# A nanobody against a BON domain-containing protein

A phenylalanine near the target's N-terminus is the landmark of this site, an aromatic ring on a short helical stretch. It belongs to a BON domain-containing protein from the Rhizobium/Agrobacterium group, and the binder is a 122-residue nanobody.

Target sequence: MLGFPAFTGHDEPGRQGHSDAATRASVESALHAAADIEAGEITVSISGSYVILEGFVRRRADVERAIEIAEGVVGRGYVRGRLLRR

Starting nanobody: QVQLVESGGGLVQAGGSLRLSCAASGLTISTYILGWFRQAPGKEREFVAAILTNDITFYADSVKGRFTISRDNSKNTQYLQMNSLKPEDTAVYYCAARAVRLGPSGEFNVYWGQGTQVTVSS

Predicted structure:
Amino acid sequence: MLGFPAFTGHDEPGRQGHSDAATRASVESALHAAADIEAGEITVSISGSYVILEGFVRRRADVERAIEIAEGVVGRGYVRGRLLRR
Amino acid sequence: QVQLVESGGGLVQAGGSLRLSCAASGLTISTYILGWFRQAPGKEREFVAAILTNDITFYADSVKGRFTISRDNSKNTQYLQMNSLKPEDTAVYYCAARAVRLGPSGEFNVYWGQGTQVTVSS
Repeated sequence: MLGFPAFTGHDEPGRQGHSDAATRASVESALHAAADIEAGEITVSISGSYVILEGFVRRRADVERAIEIAEGVVGRGYVRGRLLRR
Repeated sequence: QVQLVESGGGLVQAGGSLRLSCAASGLTISTYILGWFRQAPGKEREFVAAILTNDITFYADSVKGRFTISRDNSKNTQYLQMNSLKPEDTAVYYCAARAVRLGPSGEFNVYWGQGTQVTVSS
């Protein structure tokens, strides 16, 4: 039950880690598992080979941290941040 | 070809420590997400720990504070340091490595070791 979906890239039974859904699930899982950021207002989407982070964070350091976490999951240079502070 | 080989398992008394190793060949771990999973008899495989390519770590709640995942890229090996072991930690432990880049078919490649037994006696 308590798998690490970021590792396999899927969060639903029977779904393979293929395509945009696997990548999005992997990044979403890592962001929500990170204890040092609040990821509830971050939206993850895929555009081509890039992961796009949109939405809101409370602190500027959280913008950088969210990008760092996502890059740890999908590779350096494959993440675009479009996050705003409230 | 890619192989992950676990070692360091065995029998240990409750409260004791073990260090598991997972040596990789056929891939370079510095560009992989690495992890440990475990499976007790009659249960599904469950997540234990992961370390991202940039050394950010994640742990299952049941092991947080007791287990530490790490890696040594120069030895192409990842480790799981297990302290304050409890009988409920008894399981076969598997290491895993996931590519961060999608393969040609649009899937992430995941490689698994064959597992090492850890038994914690009361």

Every structure and effect on binding here is a computed prediction, presumably a reasonable guess, and none has been measured. Numbering runs sequentially along each chain, with no antibody scheme.

The landmark is target Phe7, and the site also takes in Phe4, the helix bearing Ser26 and Ala30, and the helix from Arg65 to Val74. Each mutant carries one or two swaps in the nanobody and is compared with the incumbent, the best design so far.

## 1. Positions 33 and 100

The first mutant takes isoleucine 33 to phenylalanine and valine 100 to arginine. Ile33, in CDR1, rests against target Phe7 and Val73, while Val100, in CDR3, meets target Val73 and Val74.

For this variant, predicted affinity declines, so the starting design stays. Phe33 adds target Gly72, and Arg100 lies along target Val74 and Gly75. However, the binder's Leu52 and Arg98 both lose hold of target Val73, suggesting that the extra bulk crowds this helix end.

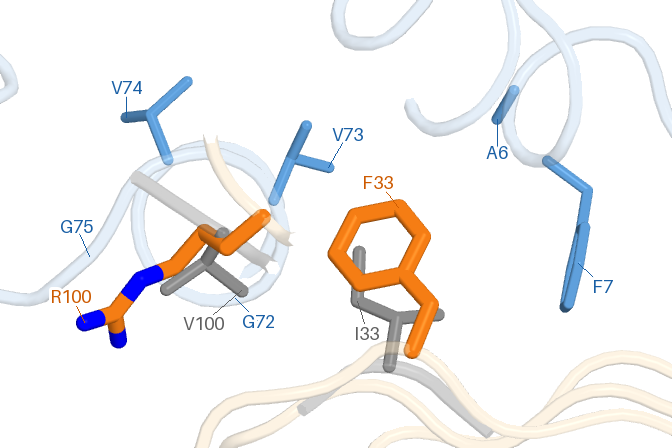
Isoleucine 33 to phenylalanine and valine 100 to arginine near target Phe7 and Gly72 to Gly75, with old side chains gray, new ones orange and target residues blue. Dashes in these pictures mark polar contacts in a single prediction; some don't hold up in repeat predictions, and the text doesn't count them.

## 2. Positions 52 and 98

Next come leucine 52 to phenylalanine and arginine 98 to alanine. Leu52, in CDR2, covers target Gly72 and Val73. Arg98, in CDR3, lies against target Phe7 and hydrogen-bonds to Ser26 and the backbone of Ala6 and Val73.

With these in place, the binder is predicted to fall far short of the incumbent. No reliable complex emerges. Alanine cannot make arginine's hydrogen bonds, though the larger ring at 52 may also contribute.

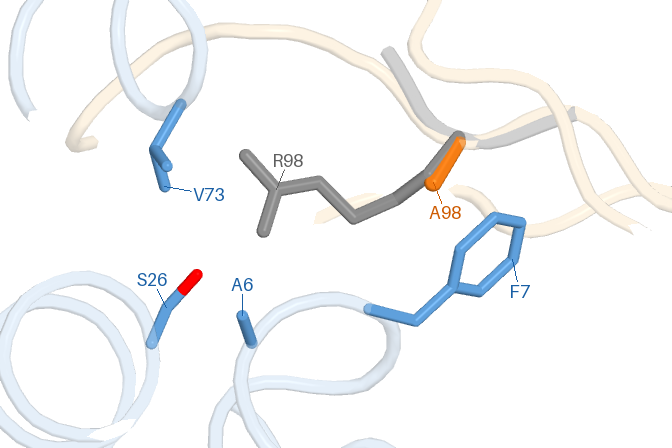
Arginine 98 to alanine, overlaid on the incumbent's pose, with target Ala6, Phe7, Ser26 and Val73.

## 3. Position 58

This swap is phenylalanine 58 to proline. The CDR2 ring sits among target Phe4, Ala30, Ala33 and Ala34.

Honestly, the prediction looks like a long step backward, with no dependable placement on the target. Proline probably leaves this hydrophobic patch uncovered and may distort the binder's strand.

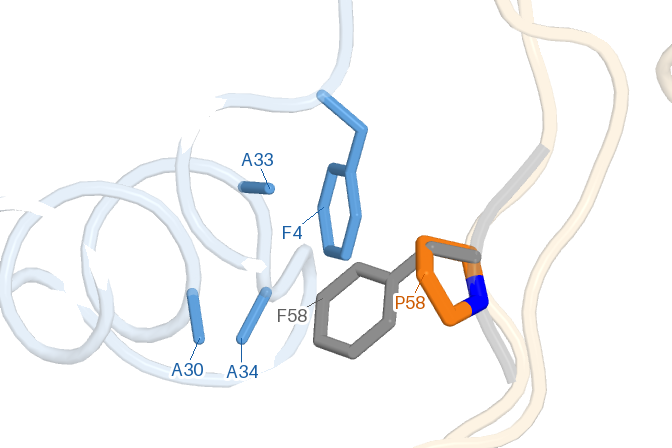
Phenylalanine 58 to proline, overlaid on the incumbent's pose, with target Phe4, Ala30, Ala33 and Ala34.

## 4. Positions 54 and 108

Here we change asparagine 54 to glutamate and phenylalanine 108 to threonine. Asn54, in CDR2, hydrogen-bonds to the backbone of target Glu68, and Phe108, in CDR3, touches target Thr23.

Predicted affinity drops sharply, and the binding geometry becomes uncertain. Glutamate cannot donate to a backbone carbonyl and brings negative charge toward target Glu68, while threonine gives up a broad ring. Either could be responsible.

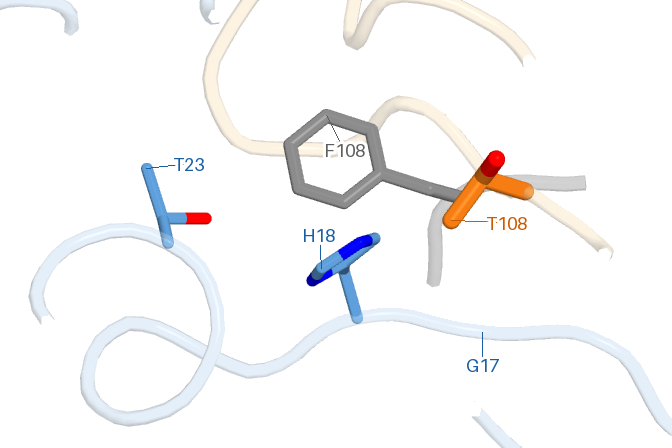
Phenylalanine 108 to threonine, with target Gly17, His18 and Thr23.

## 5. Positions 56 and 105

This mutant pairs isoleucine 56 to lysine with serine 105 to glycine. Ile56, in CDR2, nestles against target Arg65, Glu68 and Ile69. Ser105, in CDR3, has no consistent partner.

With both swaps, the modelled binder badly underperforms the incumbent and finds no convincing position. Lysine may be a poor replacement for branched hydrocarbon beside target Arg65, although glycine could also loosen CDR3.

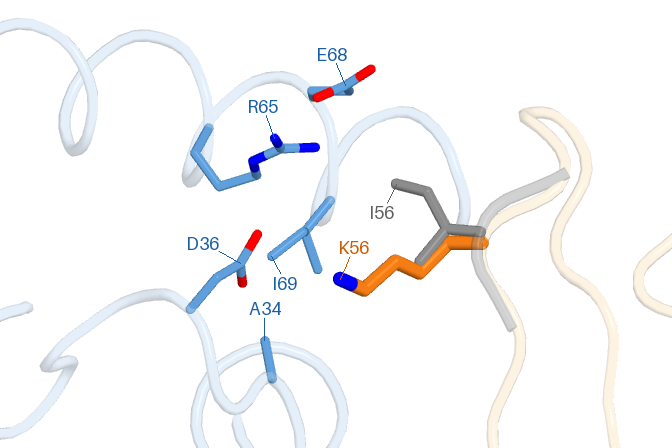
Isoleucine 56 to lysine, with target Arg65, Glu68 and Ile69.

## 6. Positions 58 and 100

Now we take phenylalanine 58 to tyrosine and valine 100 to proline. The old ring covers target Phe4, Ala30, Ala33 and Ala34, and the valine touches target Val73 and Val74.

This mutant looks like an improvement in predicted binding, and it becomes the incumbent. Tyr58 keeps the ring's partners and adds a hydrogen bond to the backbone of target Ala30. Pro100 retains only target Val74, and the binder's Phe108 reaches target Ser26. The new bond and a stiffer CDR3 are both plausible causes.

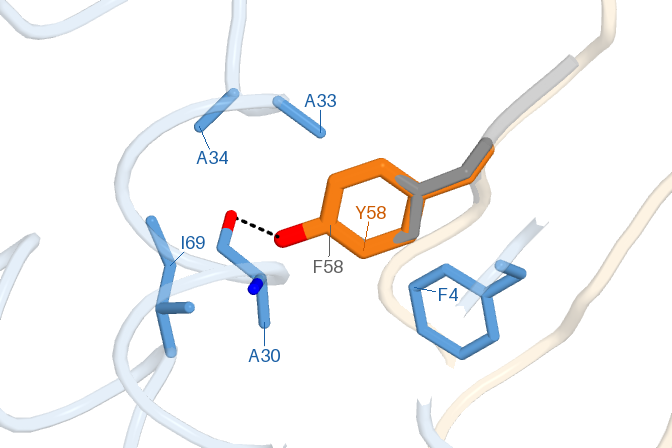
Phenylalanine 58 to tyrosine, with target Phe4, Ala30, Ala33 and Ala34.

## 7. Position 33

The swap is isoleucine 33 to leucine, at the CDR1 contact with target Phe7 and Val73.

For this variant, predicted affinity improves, and Leu33 is carried forward. It touches the same partners, while the binder's Thr53 gains a hydrogen bond to the backbone of target Glu71. Moving the branch point outward probably lets the neighboring CDR2 settle more closely on the helix.

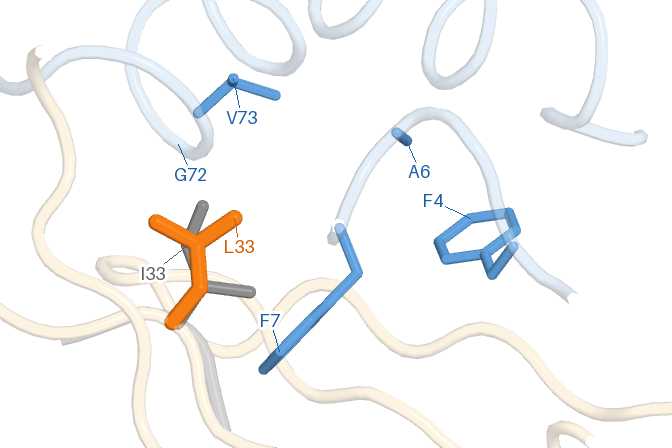
Isoleucine 33 to leucine, with target Phe7, Gly72 and Val73.

## 8. Position 98

Here it is arginine 98 to phenylalanine. In the incumbent, the arginine lies against target Phe7 and hydrogen-bonds to Ser26 and the backbone of Ala6 and Phe7.

With Phe98 in place, the binder is expected to do far worse, and no trustworthy arrangement appears. A ring could pack but cannot donate those hydrogen bonds, so arginine's polar head is probably what this spot needs.

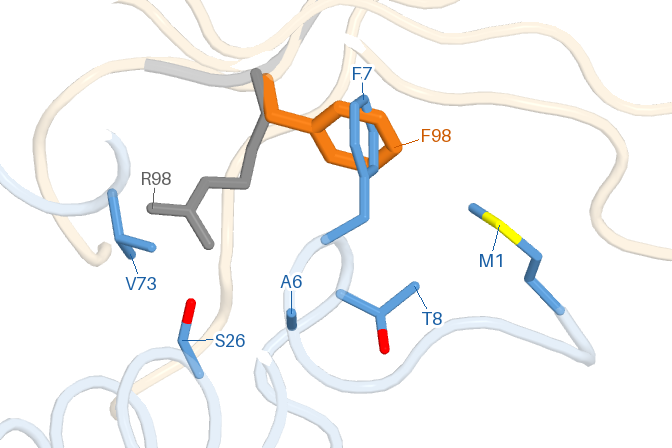
Arginine 98 to phenylalanine, overlaid on the incumbent's pose, with target Ala6, Phe7 and Ser26.

## 9. Positions 50 and 54

This pair is alanine 50 to phenylalanine and asparagine 54 to arginine, both in CDR2. Ala50 touches target Phe4, while Asn54 bonds to the backbone of target Glu68 and rests on Gly72.

The mutant looks like a major setback for predicted binding, leaving the complex ill defined. Both swaps put large side chains where small ones sit close to the target, so crowding is a reasonable guess.

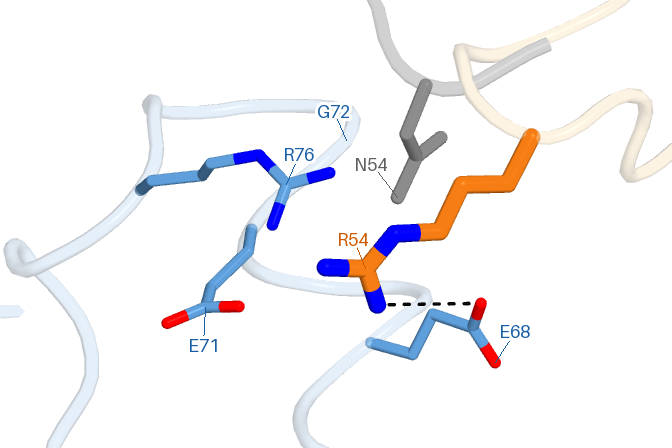
Asparagine 54 to arginine, with target Glu68, Glu71, Gly72 and Arg76.

## 10. Positions 33 and 58

We change leucine 33 to arginine and tyrosine 58 to glutamine. Leu33 meets target Phe7 and Val73. Tyr58 covers target Phe4 and the alanine patch, bonding to the Ala30 backbone.

Computed affinity falls steeply, with no credible docking. Both swaps bring polar groups onto hydrophobic surface, which probably costs more in lost hydration than it repays.

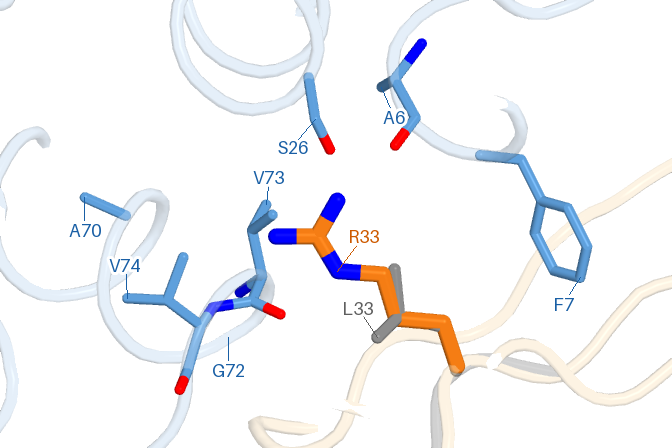
Leucine 33 to arginine, overlaid on the incumbent's pose, with target Phe7 and Val73.

## 11. Position 54

This time it is asparagine 54 to isoleucine, alone. The asparagine sits on target Gly72 and hydrogen-bonds to the Glu68 backbone.

With Ile54, the binder is predicted to trail the incumbent by a wide margin, and its placement is unresolved. Considering the glutamate and arginine mutants too, the position seems to need a compact hydrogen-bond donor. Asparagine may also suit the CDR2 turn.

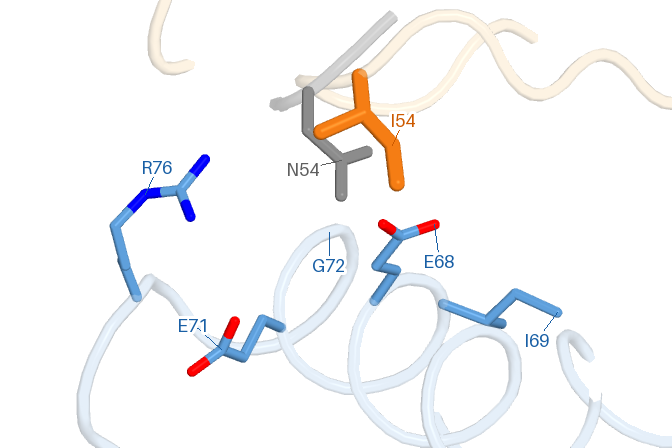
Asparagine 54 to isoleucine, with target Glu68, Ile69, Glu71 and Gly72.

## 12. Positions 52 and 101

Next are leucine 52 to lysine and arginine 101 to glutamine. Leu52 covers target Gly72 and Val73. Arg101, in CDR3, lies along target Val74 and Tyr78 and bonds to the Val74 backbone.

Frankly, predicted binding looks much poorer, and no firm binding mode emerges. Lysine puts charge on a nonpolar contact and glutamine shortens arginine's reach, but the two effects cannot be separated.

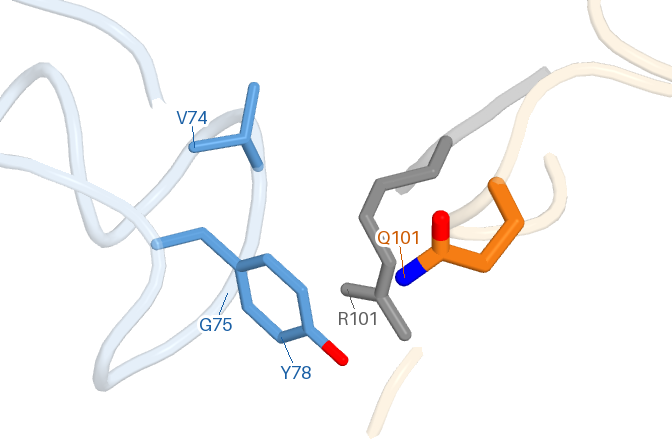
Arginine 101 to glutamine, overlaid on the incumbent's pose, with target Val74, Gly75 and Tyr78.

## 13. Position 108

The swap is phenylalanine 108 to leucine. By now this CDR3 ring contacts target Gly9, Ala22 and Ser26.

For this variant, predicted affinity declines. Leu108 only grazes target Thr8 and Gly9, and a new contact between the binder's Val110 and target Phe7 does not compensate. Leucine seems too small to bridge the N-terminal segment and the neighboring helix.

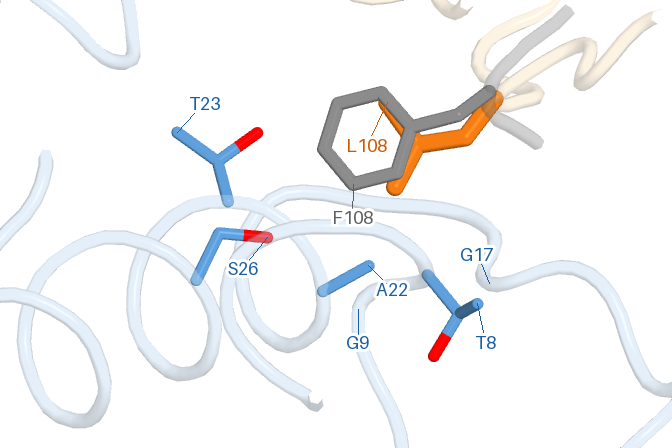
Phenylalanine 108 to leucine, with target Thr8, Gly9, Ala22 and Ser26.

## 14. Positions 107 and 110

In CDR3, we take glutamate 107 to serine and valine 110 to isoleucine. Glu107 just brushes target Pro13, and Val110 makes only glancing contact with target Phe7.

With these in place, the binder is predicted to outbind the incumbent, and both swaps are kept. Ser107 skims target Gln16, Gly17 and His18, while Ile110 packs against target Thr8 and Gln16. The binder's Gly106 regains a main-chain hydrogen bond with target Ser19. Added hydrocarbon at 110 and less bulk and charge at 107 could each help.

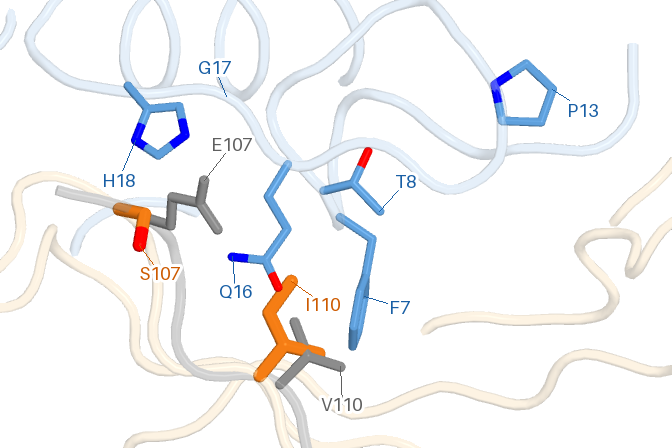
Valine 110 to isoleucine and glutamate 107 to serine, with target Phe7, Thr8, Pro13, Gln16, Gly17 and His18.

## 15. Positions 58 and 100

This mutant combines tyrosine 58 to valine with proline 100 to leucine. Tyr58 spans target Phe4 and the alanine patch, bonding to Ala30, and Pro100 touches target Val74.

In the prediction, it looks like a large step backward. Val58 reaches only target Ala33, while Leu100 keeps Val74. The binder's Phe47 picks up target Gly3, but Leu33 and Thr53 lose contacts on the helix around target Gly72. The missing ring is a likely cause, though proline's rigidity goes too.

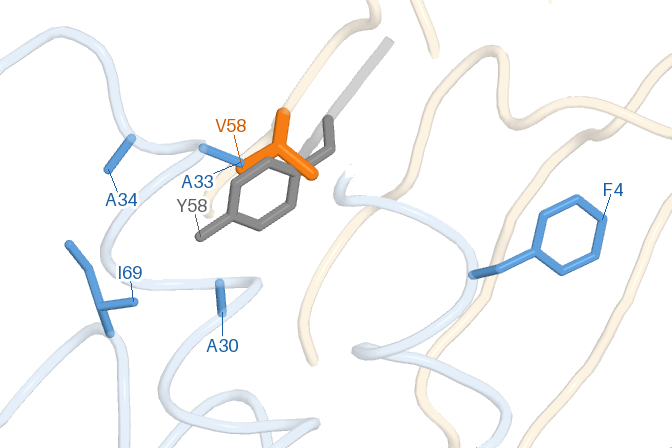
Tyrosine 58 to valine, with target Phe4, Ala30, Ala33 and Ala34.

## 16. Positions 58 and 101

Here we change tyrosine 58 to phenylalanine and arginine 101 to tyrosine. The old residues hydrogen-bond to the target backbone at Ala30 and Val74 respectively, and Arg101 also lies against target Tyr78.

Modelled affinity drops a long way. Phe58 keeps the packing, and Tyr101 touches target Thr23 and Val74, but both bonds and the Tyr78 contact disappear. The binder's Thr53 and Leu102 also lose contacts. Since Phe58 served in the starting design, I suspect position 101, without being able to isolate it.

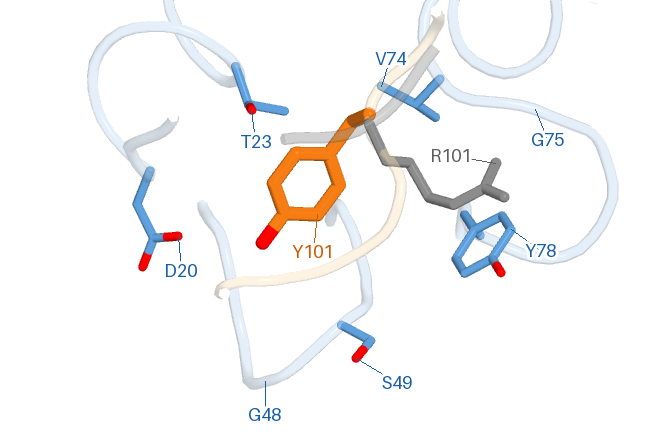
Arginine 101 to tyrosine, with target Thr23, Val74 and Tyr78.

## 17. Positions 58 and 101

Now it is tyrosine 58 to leucine and arginine 101 to glutamate. Tyr58 covers target Phe4 and the alanines, while Arg101 holds target Val74 and Tyr78.

With this pair, the binder is expected to fall well behind the incumbent. Leu58 keeps the alanines but loses target Phe4 and the Ala30 bond, and Glu101 bonds to target Thr23 instead of Val74. The nanobody shifts, bringing its Pro104 onto target Ile46 and Ser49 and its Leu33 off target Phe7. The new contacts apparently cannot replace the old anchors.

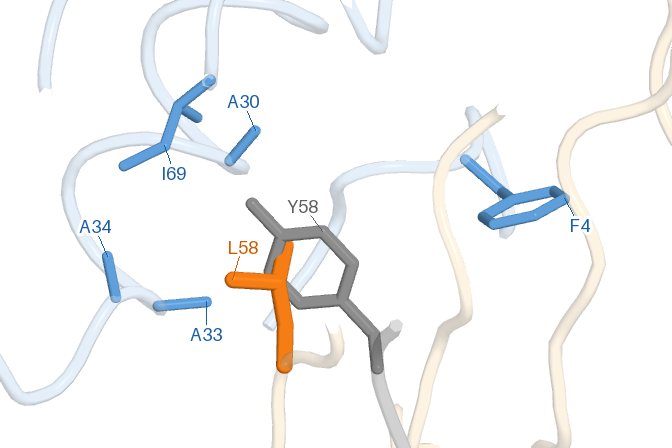
Tyrosine 58 to leucine, with target Phe4, Ala30, Ala33 and Ala34.

## 18. Positions 98 and 100

These swaps are arginine 98 to leucine and proline 100 to valine. Arg98 rests on target Phe7 and bonds to Ser26 and the backbone of Ala6, Phe7 and Val73. Pro100 touches target Val74.

Honestly, predicted binding looks far weaker. Leu98 keeps the Phe7 packing but none of the hydrogen bonds. The binder slides, putting its Val100 on target Thr23 and its Leu102 on target Ser49 and Tyr50. As with alanine and phenylalanine at 98, losing the polar network is the likeliest explanation.

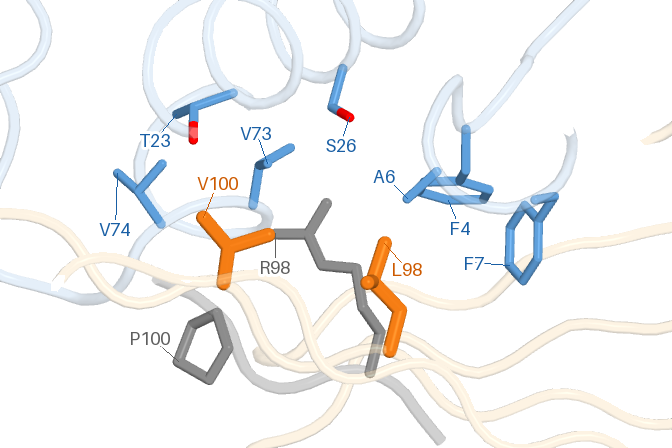
Arginine 98 to leucine and proline 100 to valine, with target Ala6, Phe7, Thr23, Ser26, Val73 and Val74.

## What this target wants

The best design is mutant 14, carrying Leu33, Tyr58, Pro100, Ser107 and Ile110. It is predicted to bind far better than the start, with a confidently modelled interface.

Final nanobody: QVQLVESGGGLVQAGGSLRLSCAASGLTISTYLLGWFRQAPGKEREFVAAILTNDITYYADSVKGRFTISRDNSKNTQYLQMNSLKPEDTAVYYCAARAPRLGPSGSFNIYWGQGTQVTVSS

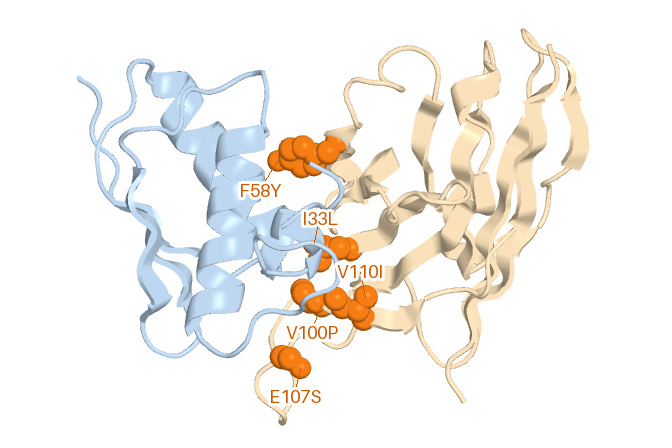
The final complex, with the target pale blue, the binder pale orange and side chains that differ from the start as orange spheres.

The predictions favor a hydrophobic cradle for the target's phenylalanines, with the binder's Leu33, Phe37 and Ala96 around Phe7, and its Phe47, Ala50 and Tyr58 around Phe4. They also favor well-placed donors to the target backbone: arginine at 98, asparagine at 54 and probably arginine at 101. Aromatic rings suit binder positions 58 and 108, where they span separate pieces of the target.

With less certainty, because they were tested only in pairs, the predictions favor aliphatic side chains at binder positions 52, 56 and 110, proline at 100 and serine at 107. They argue against shrinking the rings, adding bulk or charge at the snug hydrophobic contacts, and trading a hydrogen-bond donor for hydrocarbon.